Researcher: This site on the DUF3263 domain-containing protein mixes acidic, basic and greasy side chains, so an antibody must cover nonpolar surface without stranding charges away from water.

The target: MLTDRDIHMLDFERRWWRDPSAKREAIRSEFGVSPVRYFQQLNNLISQPDALDYDPVLVRMLLRRRDG

The starting Fv: VH: EVQLQQSGTVLARPGASVKMSCEASGYTSTKFILHWVKQRPGQGLEWIGAIDPKNGQTSYIQKFKGKAKLTAVTSTTSVYMELSSLTNEDSAVYYCTLLNFRTFRNYWGQGTLVTVSA VL: EIVLTQSPVTLSVTPGDSVSLSCRASRDVGNILHWFQQTSHESPRLLIKYASLLMSGIPSRFSGSGSGTDFTLSINSVETEDFGMYFCQQHYQFPYTFGGGTKLEIK

Computed backbone of the complex, before any changes:
Amino acid sequence: MLTDRDIHMLDFERRWWRDPSAKREAIRSEFGVSPVRYFQQLNNLISQPDALDYDPVLVRMLLRRRDG
Amino acid sequence: EVQLQQSGTVLARPGASVKMSCEASGYTSTKFILHWVKQRPGQGLEWIGAIDPKNGQTSYIQKFKGKAKLTAVTSTTSVYMELSSLTNEDSAVYYCTLLNFRTFRNYWGQGTLVTVSA
Amino acid sequence: EIVLTQSPVTLSVTPGDSVSLSCRASRDVGNILHWFQQTSHESPRLLIKYASLLMSGIPSRFSGSGSGTDFTLSINSVETEDFGMYFCQQHYQFPYTFGGGTKLEIK
Repeated sequence: MLTDRDIHMLDFERRWWRDPSAKREAIRSEFGVSPVRYFQQLNNLISQPDALDYDPVLVRMLLRRRDG
Repeated sequence: EVQLQQSGTVLARPGASVKMSCEASGYTSTKFILHWVKQRPGQGLEWIGAIDPKNGQTSYIQKFKGKAKLTAVTSTTSVYMELSSLTNEDSAVYYCTLLNFRTFRNYWGQGTLVTVSA
Repeated sequence: EIVLTQSPVTLSVTPGDSVSLSCRASRDVGNILHWFQQTSHESPRLLIKYASLLMSGIPSRFSGSGSGTDFTLSINSVETEDFGMYFCQQHYQFPYTFGGGTKLEIK
């Protein structure tokens, strides 16, 4: 089951981020963790079937980016 | 404006079951999670579980597995909680809640009072 | 399951006193810990999000601090409307556990 935080994380990645430093600041304010910890959590989240079911296009793109 | 409307007060006997409802209105997000919280008089808040109304998926705290059952009707924004094998320990106010993590707006229903007495 | 331990269980003070309420998590929750106030028979009110960010409309005498496992809610110069129950809750992961609460009561 996706949590509210999981849903917010996937929705956040769906946004268009032009400036990496702006994205890192938004991570701290919206998710309450460091960017390093956020991306560790995101990497775990996108491996879950429920994440794929929520947004297949986004999750496949994120998996491709992670796996190379 | 989001509103969470809960069903009315329940008087029940030990060993019975009760089913209560929570209806969300005014919510425009494409996906949300409804949470259930118990509060006994003079005691703290206990998180019971959560349900995704769209797909019926649930999560429970261990204490409430087998005690509480959360269900949703996919054609509505209504969710239900059923409490089984009632005891005096189940006498409490039960809240449904919703949190928008993007805006951090926190919504609580008015609560459903359950009284279990012989 | 993440356990939140609040202390003290009860704080008896007079209006004008300053107080600190503690919430300790059984493991690191970053700053994803929130403080609620319940001063009536109504549902709780969110005071502070993410350990330290004061919600709109909440008096500035309330403040929060901490990260990881140790968190503090402070009330500078307690007013009569502040008496009631205070709860912490973590939103780091399911189950979204609450602390046991601290009762702030008039001495």

Modeller: All structures and binding effects here come from computation, not measurement. HC and LC mark the antibody's heavy and light chains, each numbered sequentially.

Researcher: What does LC G30D do in CDR-L1?

Modeller: By the model, it is far more likely to bind and becomes the current lead. Glycine has no lasting contact, whereas aspartate forms a salt bridge with target R37 and a hydrogen bond to Q41, which probably explains the gain. The pose shifts, and LC N31 now bonds to the target F31 backbone.

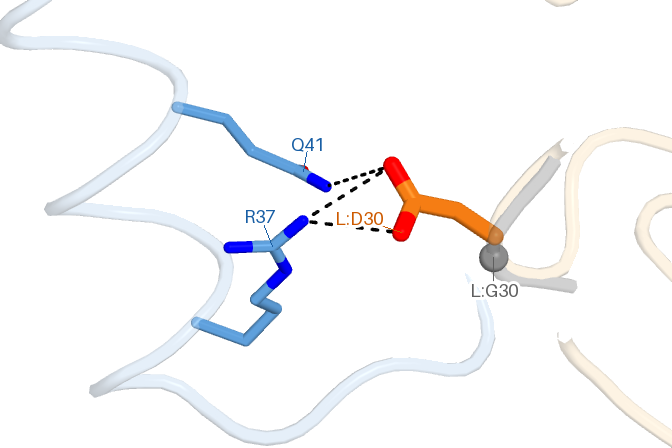
LC G30D beside target R37 and Q41, with the old binder laid onto the new pose, old side chain gray, new orange and target blue. Throughout, dashed lines are the polar contacts of just the one model drawn; a bond that most other predictions lack is treated as absent in the text.

Researcher: And HC L99R + R102D in CDR-H3?

Modeller: Binding is predicted to be more likely, so both edits enter the current lead. HC 99 only grazes target D4 either way. HC 102 stops crowding target R15 with positive charge and makes a backbone hydrogen bond with it. That may outweigh its new proximity to acidic target D11, though neither edit is isolated.

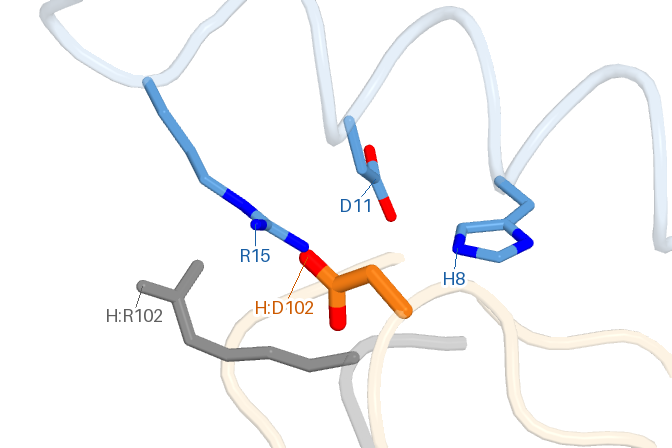
HC R102D with target H8, D11 and R15.

Researcher: What about HC D102W + LC K49Y + Y50L + H91L?

Modeller: The model rates this far less likely to bind. In the current lead, LC Y50 in CDR-L2 rests against target R5, H8, E30 and F31 and hydrogen-bonds to H8. Losing it could matter, but no reliable pose emerges to explain the result.

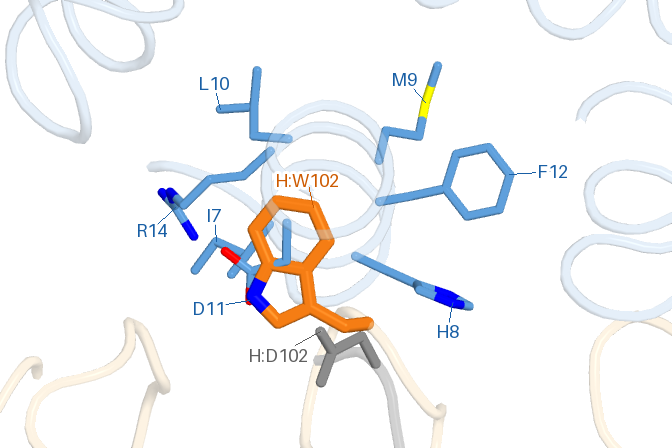
HC D102W laid onto the earlier pose, near target H8, D11 and R14.

Researcher: Suppose CDR-L2 takes LC Y50W + L53F?

Modeller: Predicted binding becomes far less likely. Tryptophan keeps target E30 and F31 but loses R5 and H8, while phenylalanine retains only G32 of leucine's E30–G32 patch. The larger side chains seem to fit poorly.

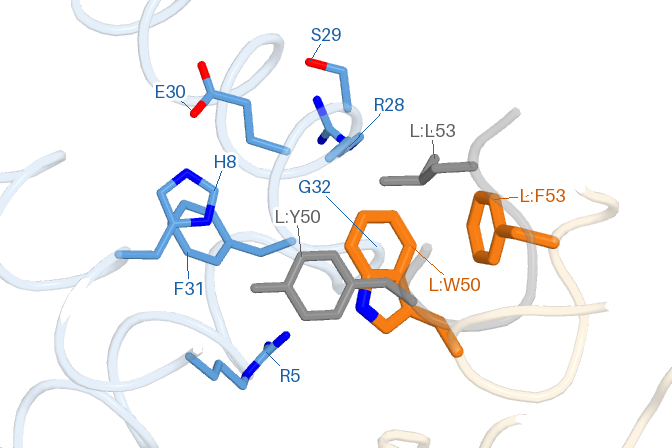
LC Y50W + L53F with target R5, H8 and E30–G32.

Researcher: How does HC R99K + D102Y + LC K49Y + Y50K fare?

Modeller: It is far less likely to bind, by the model. In a different pose, HC Y102 touches target H8 and hydrogen-bonds to D11, but LC K50 keeps none of the tyrosine's contacts, plausibly the greater loss.

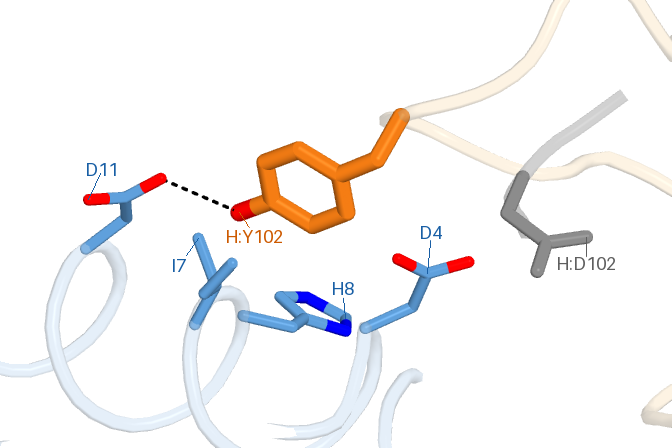
HC D102Y near target H8 and D11, with the old binder laid onto the new pose.

Researcher: And HC F101A alone, in CDR-H3?

Modeller: The computed chance of binding is about the same, so the current lead stays. Alanine still meets target I7 but loses D4, suggesting the ring is dispensable here.

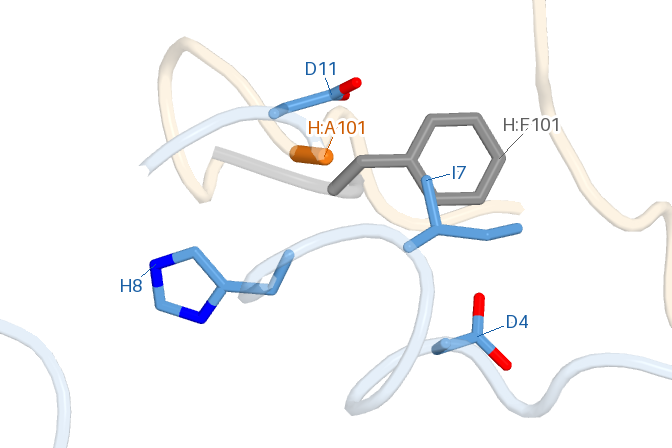
HC F101A with target D4, I7, H8 and D11.

Researcher: What of HC Q57E + D102R + LC H91R + F94H?

Modeller: This candidate is less likely to bind in the model. LC R91 in CDR-L3 gains a salt bridge to target D4, but HC H35 loses its hydrogen bond there. HC E57 lies near target D50 and HC R102 near target R15, so repulsion may contribute.

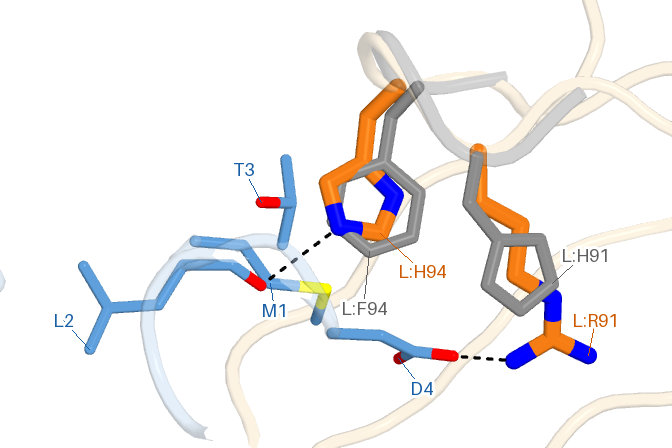
LC F94H + H91R with target M1–D4.

Researcher: How about LC I32Y + Y96L?

Modeller: The prediction is that binding is far less likely. LC Y32 adds a hydrogen bond to target R5, but leucine in CDR-L3 gives up LC Y96's bonds to target D4's side chain and backbone. The missing hydroxyl is a likely cause.

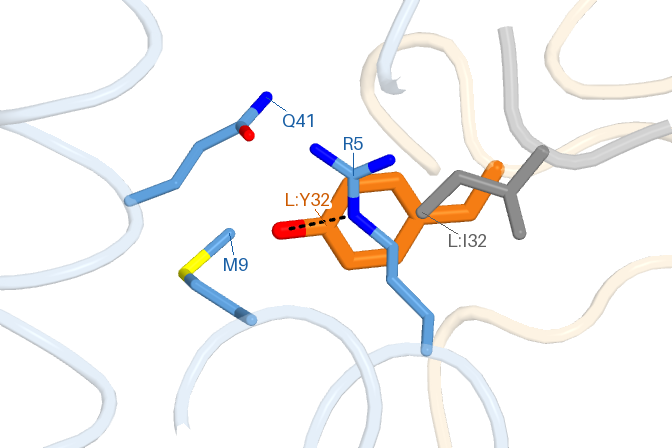
LC I32Y with target R5, M9 and Q41.

Researcher: And HC K31V + N100Y + LC Y50Q + Y92H?

Modeller: That is far less likely to bind, the model says. It replaces both LC Y50 and the lysine lying against target Y54, but without a trustworthy pose the cause stays open.

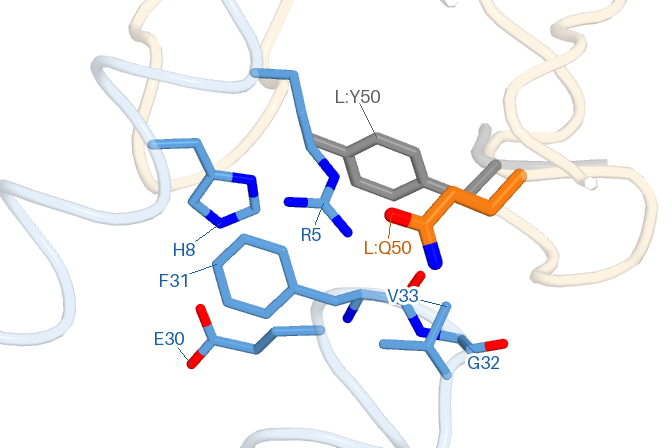
LC Y50Q laid onto the earlier pose, near target R5, H8, E30 and F31.

Researcher: What happens with just LC N31V in CDR-L1?

Modeller: Modelled binding becomes far less likely. Asparagine hydrogen-bonds to the backbone of target F31 and G32, which valine's side chain cannot do. LC Y50 also loses target H8, so the amide may steady neighbouring contacts.

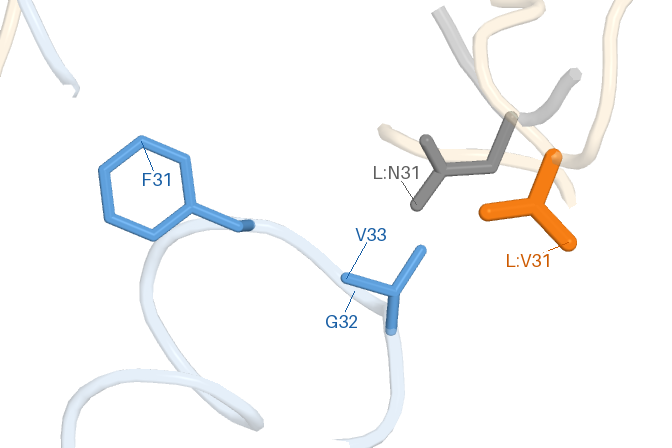
LC N31V with target F31, G32 and V33.

Researcher: And HC Q57Y + LC I32D + K49L + F94Q?

Modeller: By the model, this is far less likely to bind. LC D32 meets target R5 without forming a salt bridge. LC Q94 bonds to the target L2 backbone but surrenders the ring's packing on M1 and T3, possibly a poor trade.

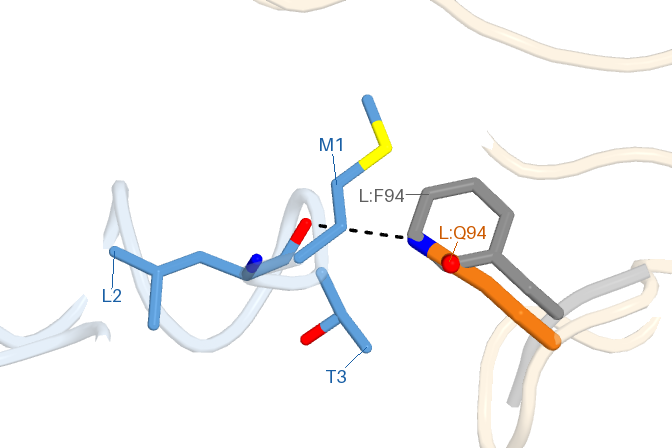
LC F94Q with target M1, L2 and T3.

Researcher: What about HC T30I + I33V + F101S + LC L53E?

Modeller: Its predicted chance of binding is far lower. LC L53 normally lies against target E30, where glutamate might be repelled, but the pose is too uncertain to tell.

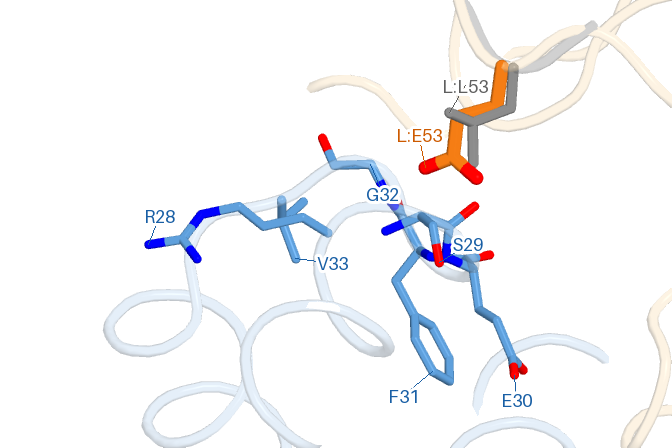
LC L53E laid onto the earlier pose, near target E30, F31 and G32.

Researcher: How does HC K31R + F32N + F104Y + LC F94Y fare?

Modeller: It is more likely to bind, by the model, and becomes the current lead. LC Y94 keeps the packing on target M1 and T3 while bonding to the L2 backbone, and HC Y104 in CDR-H3 reaches target H8. In CDR-H1, HC R31 still meets target Y54 and HC N32 has no stable contact. The tyrosines may explain the gain, but neither is isolated.

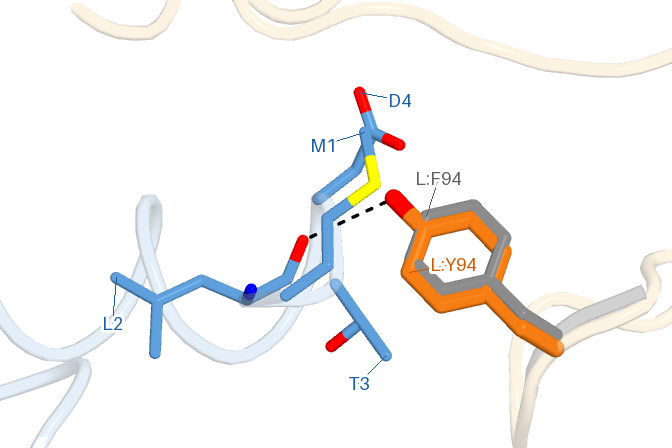
LC F94Y with target M1–D4.

Researcher: And HC D52L + LC I32V?

Modeller: The model finds binding about as likely, so neither edit is kept. Leucine in CDR-H2 only skims target M1, I7 and Y54, and valine preserves isoleucine's contact with target R5.

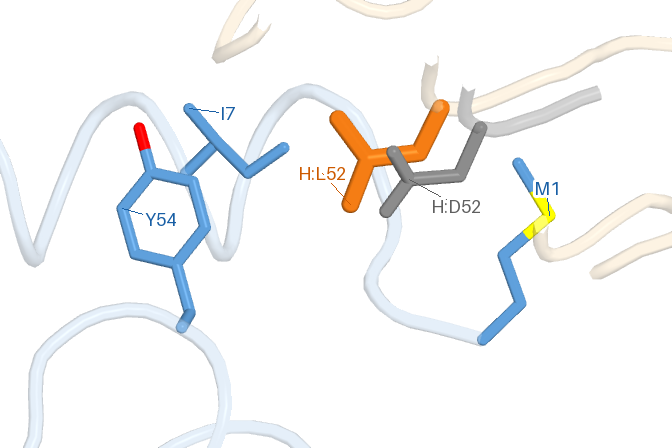
HC D52L with target M1, I7 and Y54.

Researcher: What of HC I33L + H35N + R99K + LC N31M?

Modeller: Binding is computed to be far less likely. HC L33 adds packing on target D4, but HC N35 loses histidine's hydrogen bond to it, and LC M31 loses the bonds to target F31 and G32. Packing apparently cannot replace those polar links.

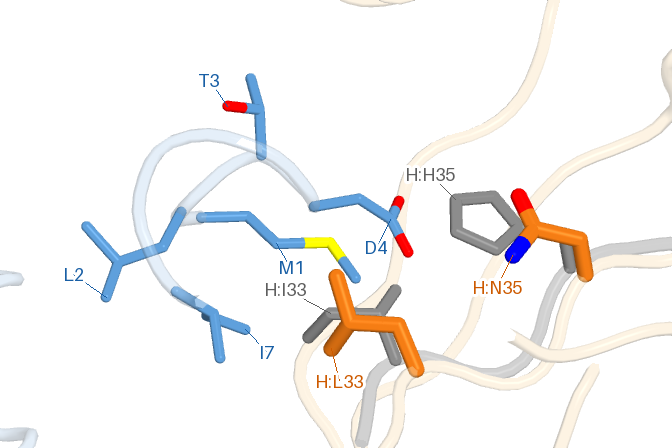
HC I33L + H35N with target M1, D4 and I7.

Researcher: And HC Q57K + R99S + LC M55Q + H91A?

Modeller: The predicted likelihood of binding is essentially unchanged, and the current lead stands. HC K57 in CDR-H2 trades packing on target M1 for a salt bridge with D50, while HC Y104 moves from target H8 to E30. These exchanges may cancel.

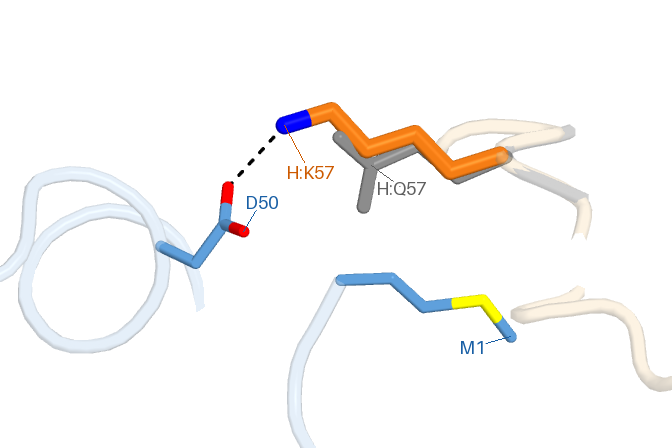
HC Q57K with target M1 and D50.

Researcher: Which design is best overall?

Modeller: It carries HC K31R + F32N + L99R + R102D + F104Y + LC G30D + F94Y, and is predicted to be far more likely to bind than the start.

Its sequence: VH: EVQLQQSGTVLARPGASVKMSCEASGYTSTRNILHWVKQRPGQGLEWIGAIDPKNGQTSYIQKFKGKAKLTAVTSTTSVYMELSSLTNEDSAVYYCTLRNFDTYRNYWGQGTLVTVSA VL: EIVLTQSPVTLSVTPGDSVSLSCRASRDVDNILHWFQQTSHESPRLLIKYASLLMSGIPSRFSGSGSGTDFTLSINSVETEDFGMYFCQQHYQYPYTFGGGTKLEIK

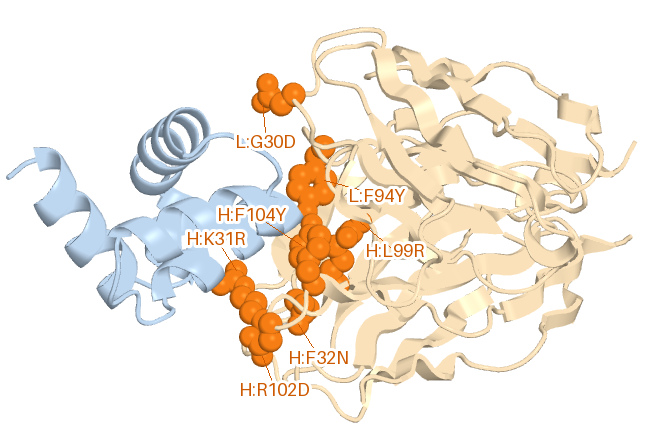
The final complex, target pale blue and binder pale orange, with side chains that differ from the start as orange spheres.

Researcher: So what does this target want from a binder?

Modeller: The predictions favor an acid at LC 30 facing target R37 and Q41, and asparagine at LC 31 for the target F31–G32 backbone. Single edits support both. Less directly, they favor LC Y50 across target R5, H8, E30 and F31, with leucine at LC 53 beside it. They also favor hydrogen bonds from HC H35 and LC Y96 to target D4, and a tyrosine at LC 94 that both packs on and bonds to the target's N-terminus.

Avoid trading those hydrogen bonds for greasy contacts, enlarging LC 50 and 53 together, or placing positive charge beside target R15. An added salt bridge is no guarantee of better predicted binding when existing contacts are lost with it.